# Shaping a nanobody against a DUF7742 protein

Our starting design is a nanobody that sits across a largely helical patch of its target, a DUF7742 domain-containing protein from Rhodobacterales. Every complex here is a computed model, and every binding outcome a prediction drawn from it.

The target: MRPVQLADLEIAARVVAAQPAPARRAMVKLLCDQADMADIYRLGCGLAHPKFGTGTLMSAAMKHPQPVKPATSEPAFLTSLALLCAHLGGITPVDM

The starting nanobody: EVQLVESGGGLVQAGGSLGLSCSASGLISSDDPMGWYRQAPGKQREFVARIYSSGSTFYADTVKGRFTISRDNAKNTVYLQMNSLKPEDTAVYYCSSGSSYRGEYWGQGTLVTVSS

Predicted structure:
């Protein structure tokens, strides 16, 4: 996966927050895995992956349904952003 | 500390098969992908295969249909079954665990030599 920037985090967290709460951890892993595959694909052939994008987290997230309007509450967005950052940092979330 | 140890390398004739395995000693995250890379003498290390925690797999075009990656999460072990081997597959094969964004661990490598 290419280096993550703030815009990547915002776009990805909105896609994750659009999921039901039990599915958000799985969506975080899926987006990161898709970006990882696309990055390896691009390094091998120089082209964007047709399904997973250019190897950025944003491009992988943009292959998923985008919220038509802000469909996410501030708590859902912040929770999803925290899950994403924990995964990217290699940290198992602490029970809360 | 995580250590990866590859095994199964050796000499094999073209058209033959060889199975590689890689065991992790220490704690690895079950969310981390595992994979194989290879490096021939005088060349850059190249991607071979990767397996994700979901079970999804990804292969370099040069090995698709000939190589199969699998993992056993209970044993923290990843496998590479190599079939229809070609002299061009001669390389040191390296196991990996993790990713560029979470940190990546590498094994010492195992030599595979495919003779004509």
């Amino acid at each position: 996966m290419r280096p993550v920037q703030l815009a990547d985090l915002e776009i990805a967290a909105r896609v994750v927050a659009a999921q039901p709460a039990p599915a958000r951890r799985a969506m975080v892993k899926l987006l990161c895995d898709q970006a990882d595959m696309a990055d390896i694909y691009r390094l091998g052939c120089g082209l964007a992956h047709p399904k997973f994008g250019t190897g950025t987290l944003m491009s992988a997230a943009m292959k998923h349904p985008q919220p038509v309007k802000p469909a996410t509450s501030e708590p859902a967005f912040l929770t999803s952003l925290a899950l994403l950052c924990a995964h990217l940092g290699g940290i198992t979330p602490v029970d809360m | 500390e995580v250590q990866l140890v590859e095994s199964g390398g050796g000499l094999v004739q073209a058209g033959g098969s060889l199975g590689l395995s890689c065991s992790a000693s220490g704690l690895i995250s079950s969310d981390d992908p595992m994979g194989w890379y290879r490096q021939a003498p005088g060349k850059q290390r190249e991607f071979v295969a990767r397996i994700y925690s979901s079970g999804s797999t990804f292969y370099a075009d040069t090995v698709k249909g000939r190589f199969t990656i699998s993992r056993d999460n209970a044993k923290n072990t990843v496998y590479l079954q190599m079939n229809s081997l070609k002299p061009e597959d001669t390389a040191v094969y390296y196991c990996s665990s993790g990713s560029s964004y979470r940190g990546e661990y590498w094994g010492q490598g195992t030599l595979v030599t495919v003779s004509s």

Numbering runs sequentially along each chain, with no antibody scheme. From CDR2, Arg50 forms a salt bridge with target Asp36, while Tyr52 hydrogen-bonds to that aspartate and rests against Asp33 and Met37. Binder Phe58 covers target Met37, Ile40 and Tyr41, joined at Ile40 by framework Phe47.

From CDR3, Ser100 hydrogen-bonds to the backbone of target Met1, and Tyr101 and Arg102 both hydrogen-bond to target His87. From CDR1, Asp31 pairs with target Lys29. This design is our first template, meaning the best so far, on which each trial builds and against which it is judged.

## 1. Y52F/F58L/Y101F

We begin with Y52F/F58L/Y101F, which ranks far lower than the template. Both binder tyrosines lose the hydroxyls that can bond to target Asp36 and His87, and leucine offers target Met37, Ile40 and Tyr41 less surface. The variant cannot be placed reliably, and we cannot single out one replacement.

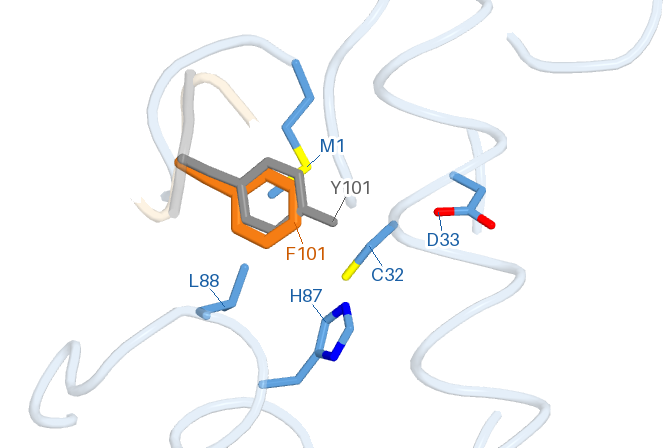
Y101F, with the old side chain gray, the new one orange, and target Met1, Cys32, His87 and Leu88 blue. The close-ups each come from a single predicted structure, whose polar contacts are dashed; a bond that most other predictions lack is treated as absent in the text.

## 2. Y52L

Y52L is expected to reduce affinity. Leucine keeps the contact with target Asp33 but loses Met37 and the hydrogen bond to Asp36. The nanobody shifts: its Tyr101 reaches target Asp33 and Asp36, its Asp31 salt bridge breaks, and its Phe58 leaves target Ile40 and Tyr41. Tyr52 seems to help set the binder's orientation.

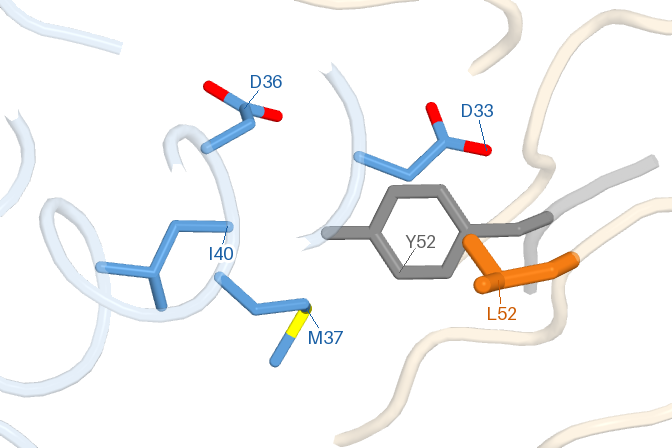
Y52L beside target Asp33, Asp36, Met37 and Ile40.

## 3. R50N

With R50N, predicted binding is sharply reduced. Arginine offers a positive charge to target Asp36 and a long stem to Ile40. Asparagine, short and neutral, probably supplies neither, and no dependable binding arrangement emerges.

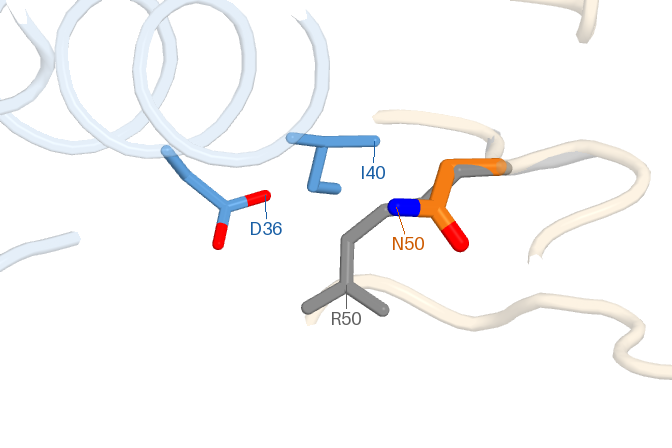
R50N, overlaid on the template's pose, near target Asp36 and Ile40.

## 4. R50G/S56A/Y101W

The R50G/S56A/Y101W variant is expected to be a much weaker binder. Glycine removes the charge facing target Asp36, alanine replaces a serine that only grazes target Met37, and tryptophan brings a larger ring without a hydroxyl for target His87. The complex is too uncertain to apportion the loss.

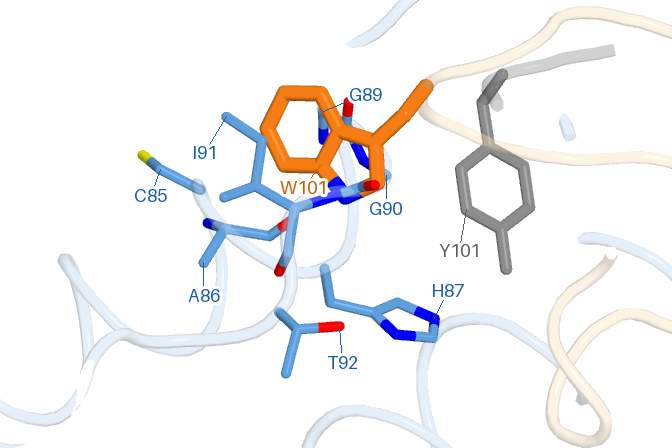
Y101W, overlaid on the template's pose, with target residues including Ala86, His87 and Gly90.

## 5. D31E/R50I/S100A

D31E/R50I/S100A is predicted to be strongly deleterious. Glutamate keeps a negative charge for target Lys29, but isoleucine cannot pair with target Asp36, and alanine has no hydroxyl for the backbone of target Met1. Lacking a trustworthy model, we can only suspect those lost polar bonds.

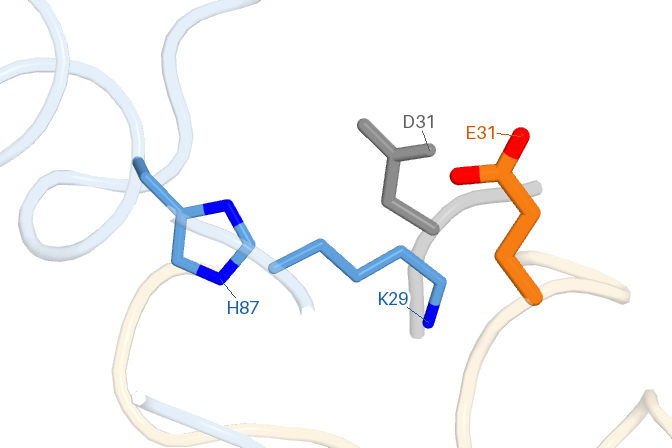
D31E with target Lys29 and His87.

## 6. D31L/Y101M/R102K

Next, D31L/Y101M/R102K ranks lower. Binder Leu31 and Lys102 find no lasting partners, and Met101 touches only target Met1, giving up Cys32, His87 and Leu88. Binder Asp32 takes over the salt bridge to target Lys29, apparently without making up for the other losses.

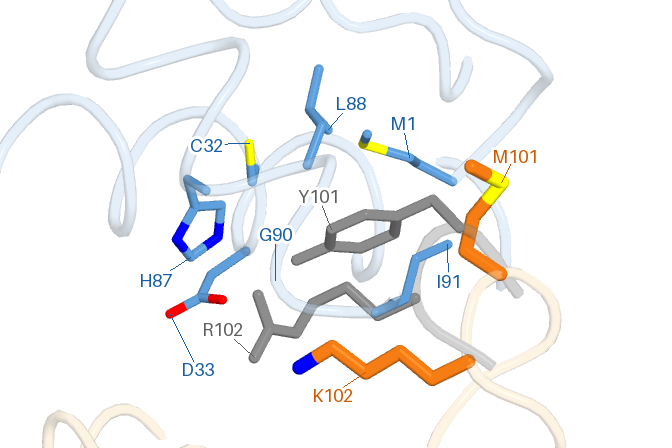
Y101M and R102K among target Met1, Cys32, His87, Leu88 and Gly90.

## 7. D31Y/R50Y/Y101G

D31Y/R50Y/Y101G is expected to reduce affinity greatly. The charges facing target Lys29 and Asp36 disappear, along with the ring against target His87 and Leu88. The binder has no convincing placement, which suggests that new aromatic bulk cannot substitute for those interactions.

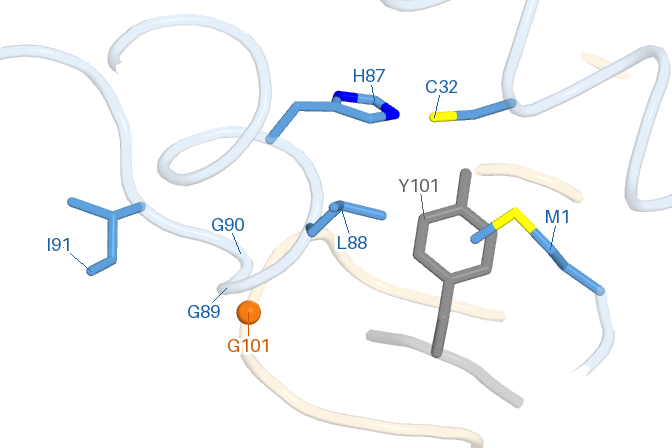
Y101G, overlaid on the template's pose, near target Met1, Cys32, His87 and Leu88.

## 8. R50G

R50G alone ranks far lower. Nothing remains to reach target Asp36 or Ile40, and the binding geometry becomes uncertain. This replacement could by itself account for trial 4. Every variant lacking binder Arg50 has fared much worse, pointing to its salt bridge as an anchor.

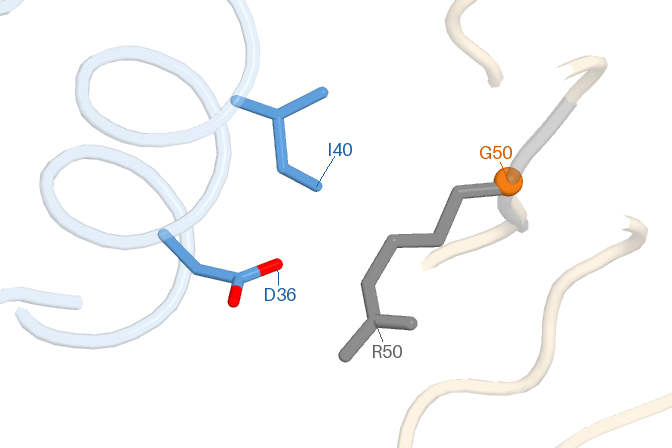
R50G, overlaid on the template's pose, beside target Asp36 and Ile40.

## 9. R102P

Predicted binding falls steeply with R102P. The template's arginine hydrogen-bonds to the backbone of target His87 and lies against Gly90. Proline lacks an amide hydrogen and restricts the backbone, so it may distort CDR3, though the model is too unsure to show this.

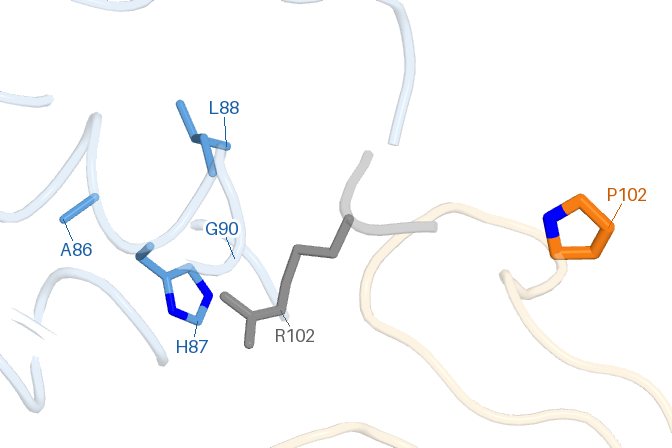
R102P, overlaid on the template's pose, near target Ala86, His87, Leu88 and Gly90.

## 10. Y52H

Y52H is predicted to be highly deleterious. Histidine is aromatic and polar, but shorter than tyrosine, and perhaps cannot bond to target Asp36 while covering Asp33 and Met37. We have no reliable structure to confirm that.

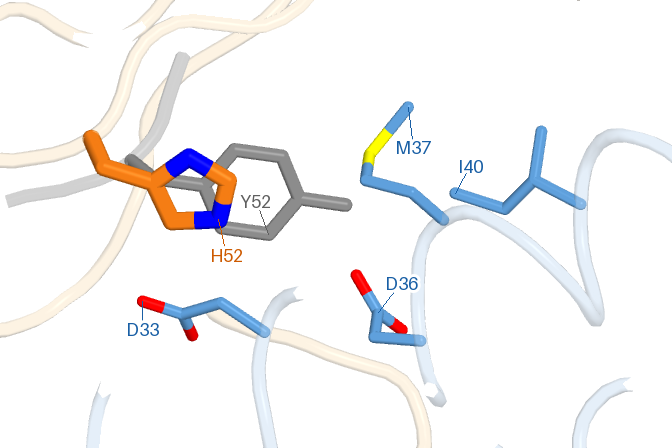
Y52H with target Asp33, Asp36, Met37 and Ile40.

## 11. R102T

The R102T variant is expected to be a weaker binder. Threonine merely brushes target His87, Leu88 and Gly90, losing the backbone hydrogen bond, and binder Asp31 no longer nestles against target Lys29. Reach seems to matter here. Our template is still the starting design.

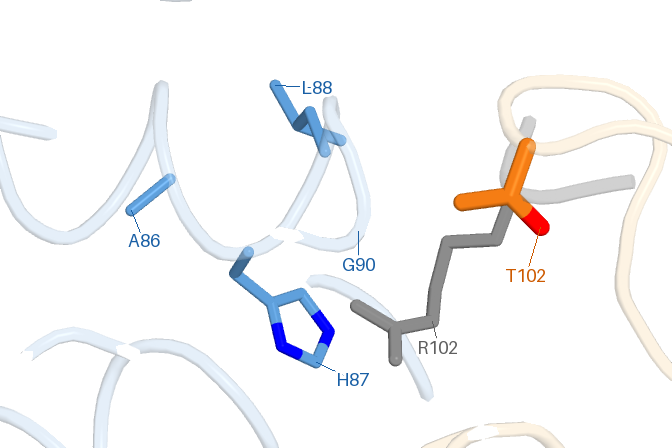
R102T beside target Ala86, His87, Leu88 and Gly90.

## 12. S99T

S99T is expected to enhance affinity. Serine only skims target Asp36, and threonine makes no consistent target contact, so the contacts do not explain the gain. Its branched side chain might steady CDR3. Thr99 joins the template.

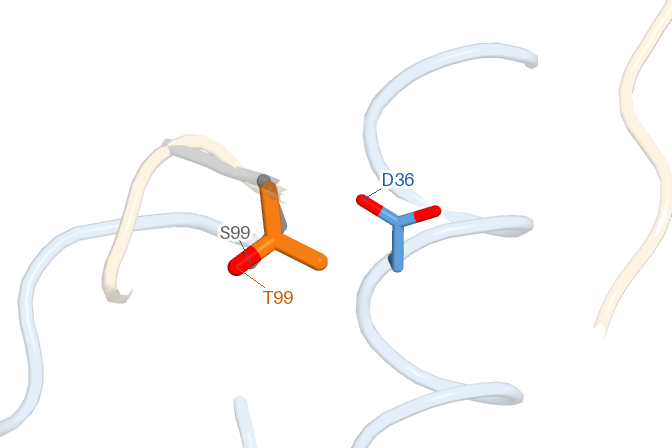
S99T with target Asp36.

## 13. S53D

S53D ranks far lower than this new template. Where serine hardly reaches target Lys29, aspartate forms a salt bridge, but it also sits near the like charge of target Asp33. Binder Asp31 trades its own Lys29 bridge for a backbone hydrogen bond, Phe58 leaves target Ile40, and Ser100 releases target Met1. In this setting, the new pair seems to cost more than it returns.

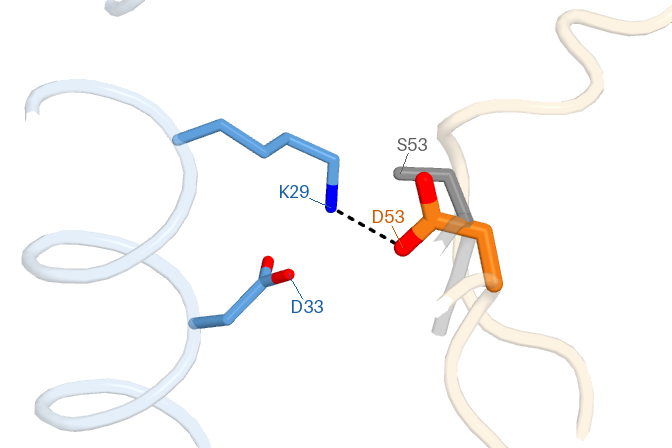
S53D with target Lys29 and Asp33.

## 14. S29Y

With S29Y, predicted binding is improved. The binder's serine has no regular partner, whereas tyrosine lies against target Gly90, whose lack of a side chain plausibly leaves backbone open to a flat ring. Binder Tyr101 also picks up target Cys32, while binder Asp31 loses its salt bridge to target Lys29. We carry Tyr29 forward.

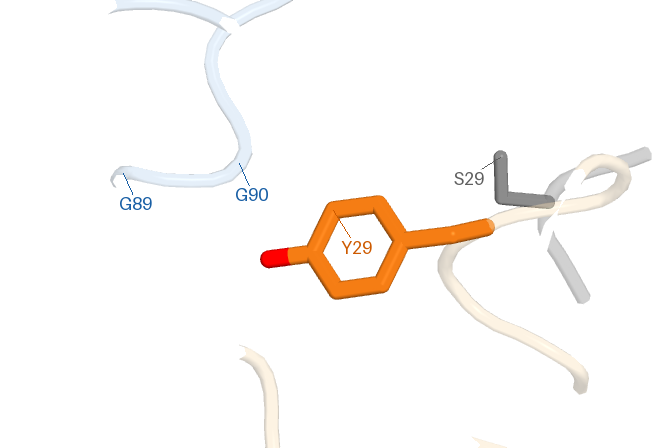
S29Y near target Gly89 and Gly90.

## 15. R102Q

R102Q is predicted to be deleterious. Glutamine preserves the hydrogen bond to the backbone of target His87, but its packing moves from His87 to Gly90, and binder Tyr29 loses its contact there. The two side chains may compete for one small surface.

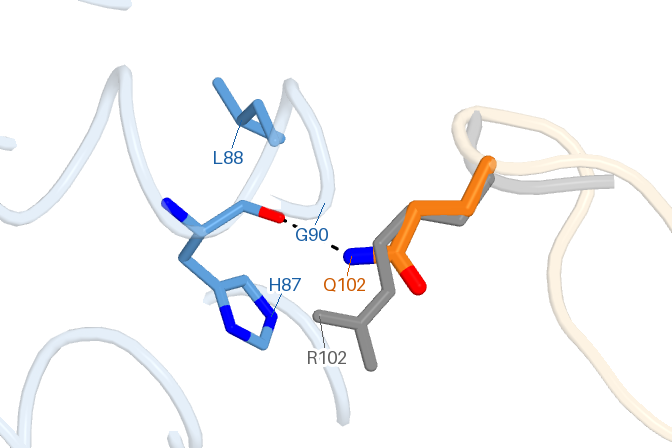
R102Q beside target His87, Leu88 and Gly90.

## 16. S53D/F58L/E104L

The S53D/F58L/E104L variant is expected to be a stronger binder, and becomes the template. Binder Asp53 turns serine's hydrogen bond with target Lys29 into a salt bridge, again near target Asp33. Leu58 holds target Met37 and Ile40 but gives up Tyr41. Position 104 has no stable target contact before or after, and binder Arg102 loses its hydrogen bond to target His87.

Recall how poorly S53D fared alone. By now, binder Asp31 has no salt bridge to lose, and removing Glu104 offsets the added negative charge. Either could matter, as could the smaller Leu58, but no replacement can take individual credit.

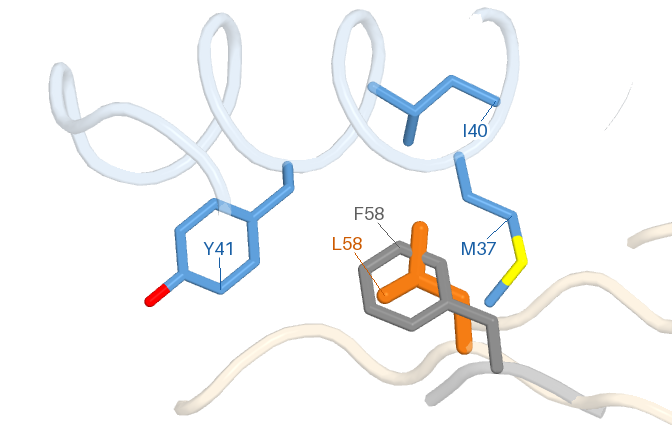
F58L with target Met37, Ile40 and Tyr41.

## 17. Y101F

Y101F is expected to reduce affinity. The ring still rests against target Met1, His87 and Leu88, and only the hydrogen bond to His87 disappears. This clean comparison suggests that the hydroxyl itself contributes, so Tyr101 stays.

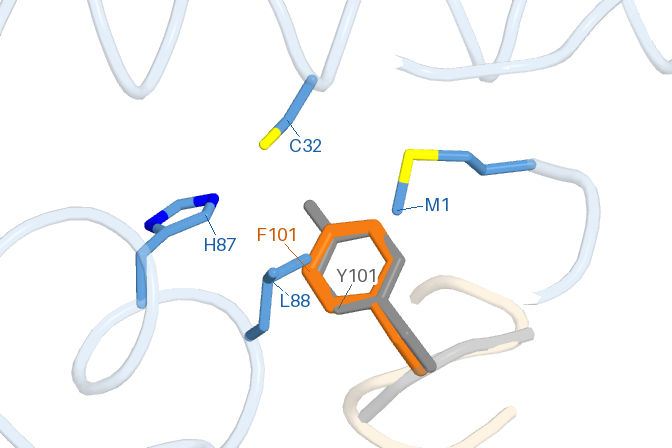
Y101F among target Met1, Cys32, His87 and Leu88.

## 18. Y52L/D53N/R102K

For Y52L/D53N/R102K, predicted binding is greatly reduced. Binder Leu52 retains only target Met37, without tyrosine's hydrogen bonds, and Asn53 loses the bridge to target Lys29. Binder Lys102 touches target His87 but brings positive charge near Lys29.

The nanobody shifts, and its Tyr29 leaves target Gly90. New contacts from binder Asp32, Pro33 and Leu58 to target Lys29, Asp33 and Tyr41, respectively, apparently cannot compensate.

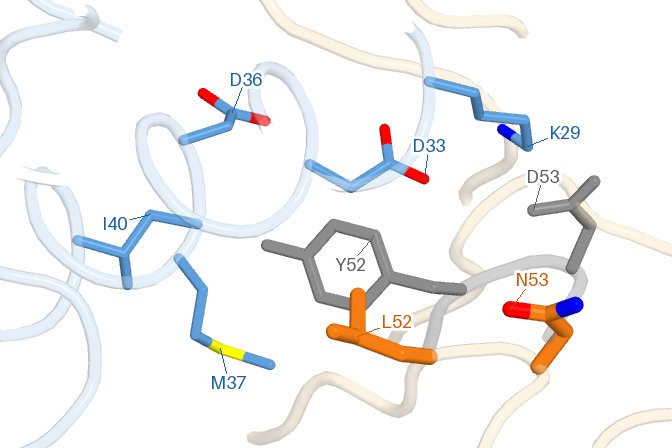
Y52L and D53N with target Lys29, Asp33, Asp36, Met37 and Ile40.

## What this target wants from a binder

The best design overall comes from trial 16. It carries S29Y/S53D/F58L/S99T/E104L, ranks far higher than the start, and has a confidently predicted interface.

Its sequence: EVQLVESGGGLVQAGGSLGLSCSASGLIYSDDPMGWYRQAPGKQREFVARIYDSGSTLYADTVKGRFTISRDNAKNTVYLQMNSLKPEDTAVYYCSSGTSYRGLYWGQGTLVTVSS

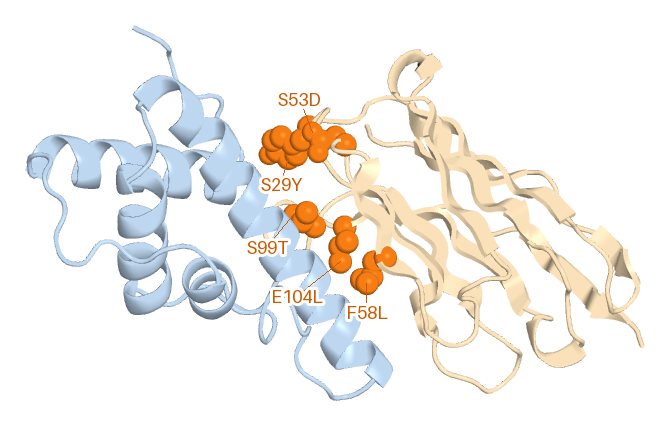
The whole final complex, with the target pale blue, the binder pale orange, and side chains that differ from the start as orange spheres.

The predictions favor a binder anchored on target Asp36, with Arg50 supplying a long, positive side chain and Tyr52 a ring that also hydrogen-bonds. At target His87, they favor Tyr101, hydroxyl included, and the long side chain of Arg102, with binder Ser100 bonding to the backbone of target Met1.

Around these anchors, the favored design lays hydrophobic Phe47 and Leu58 over the target's Met37 and Ile40 patch, sets Tyr29 against target Gly90, and has threonine at 99. Binder Asp53 can pair with target Lys29, but its predicted value depends on the accompanying replacements.

The predictions argue against removing the binder's Arg50, shortening Tyr52, stripping the hydroxyl from Tyr101, or putting proline, threonine or glutamine at 102. They also suggest care with new charges near target Lys29 and Asp33, where a side chain attracted to one can be repelled by the other.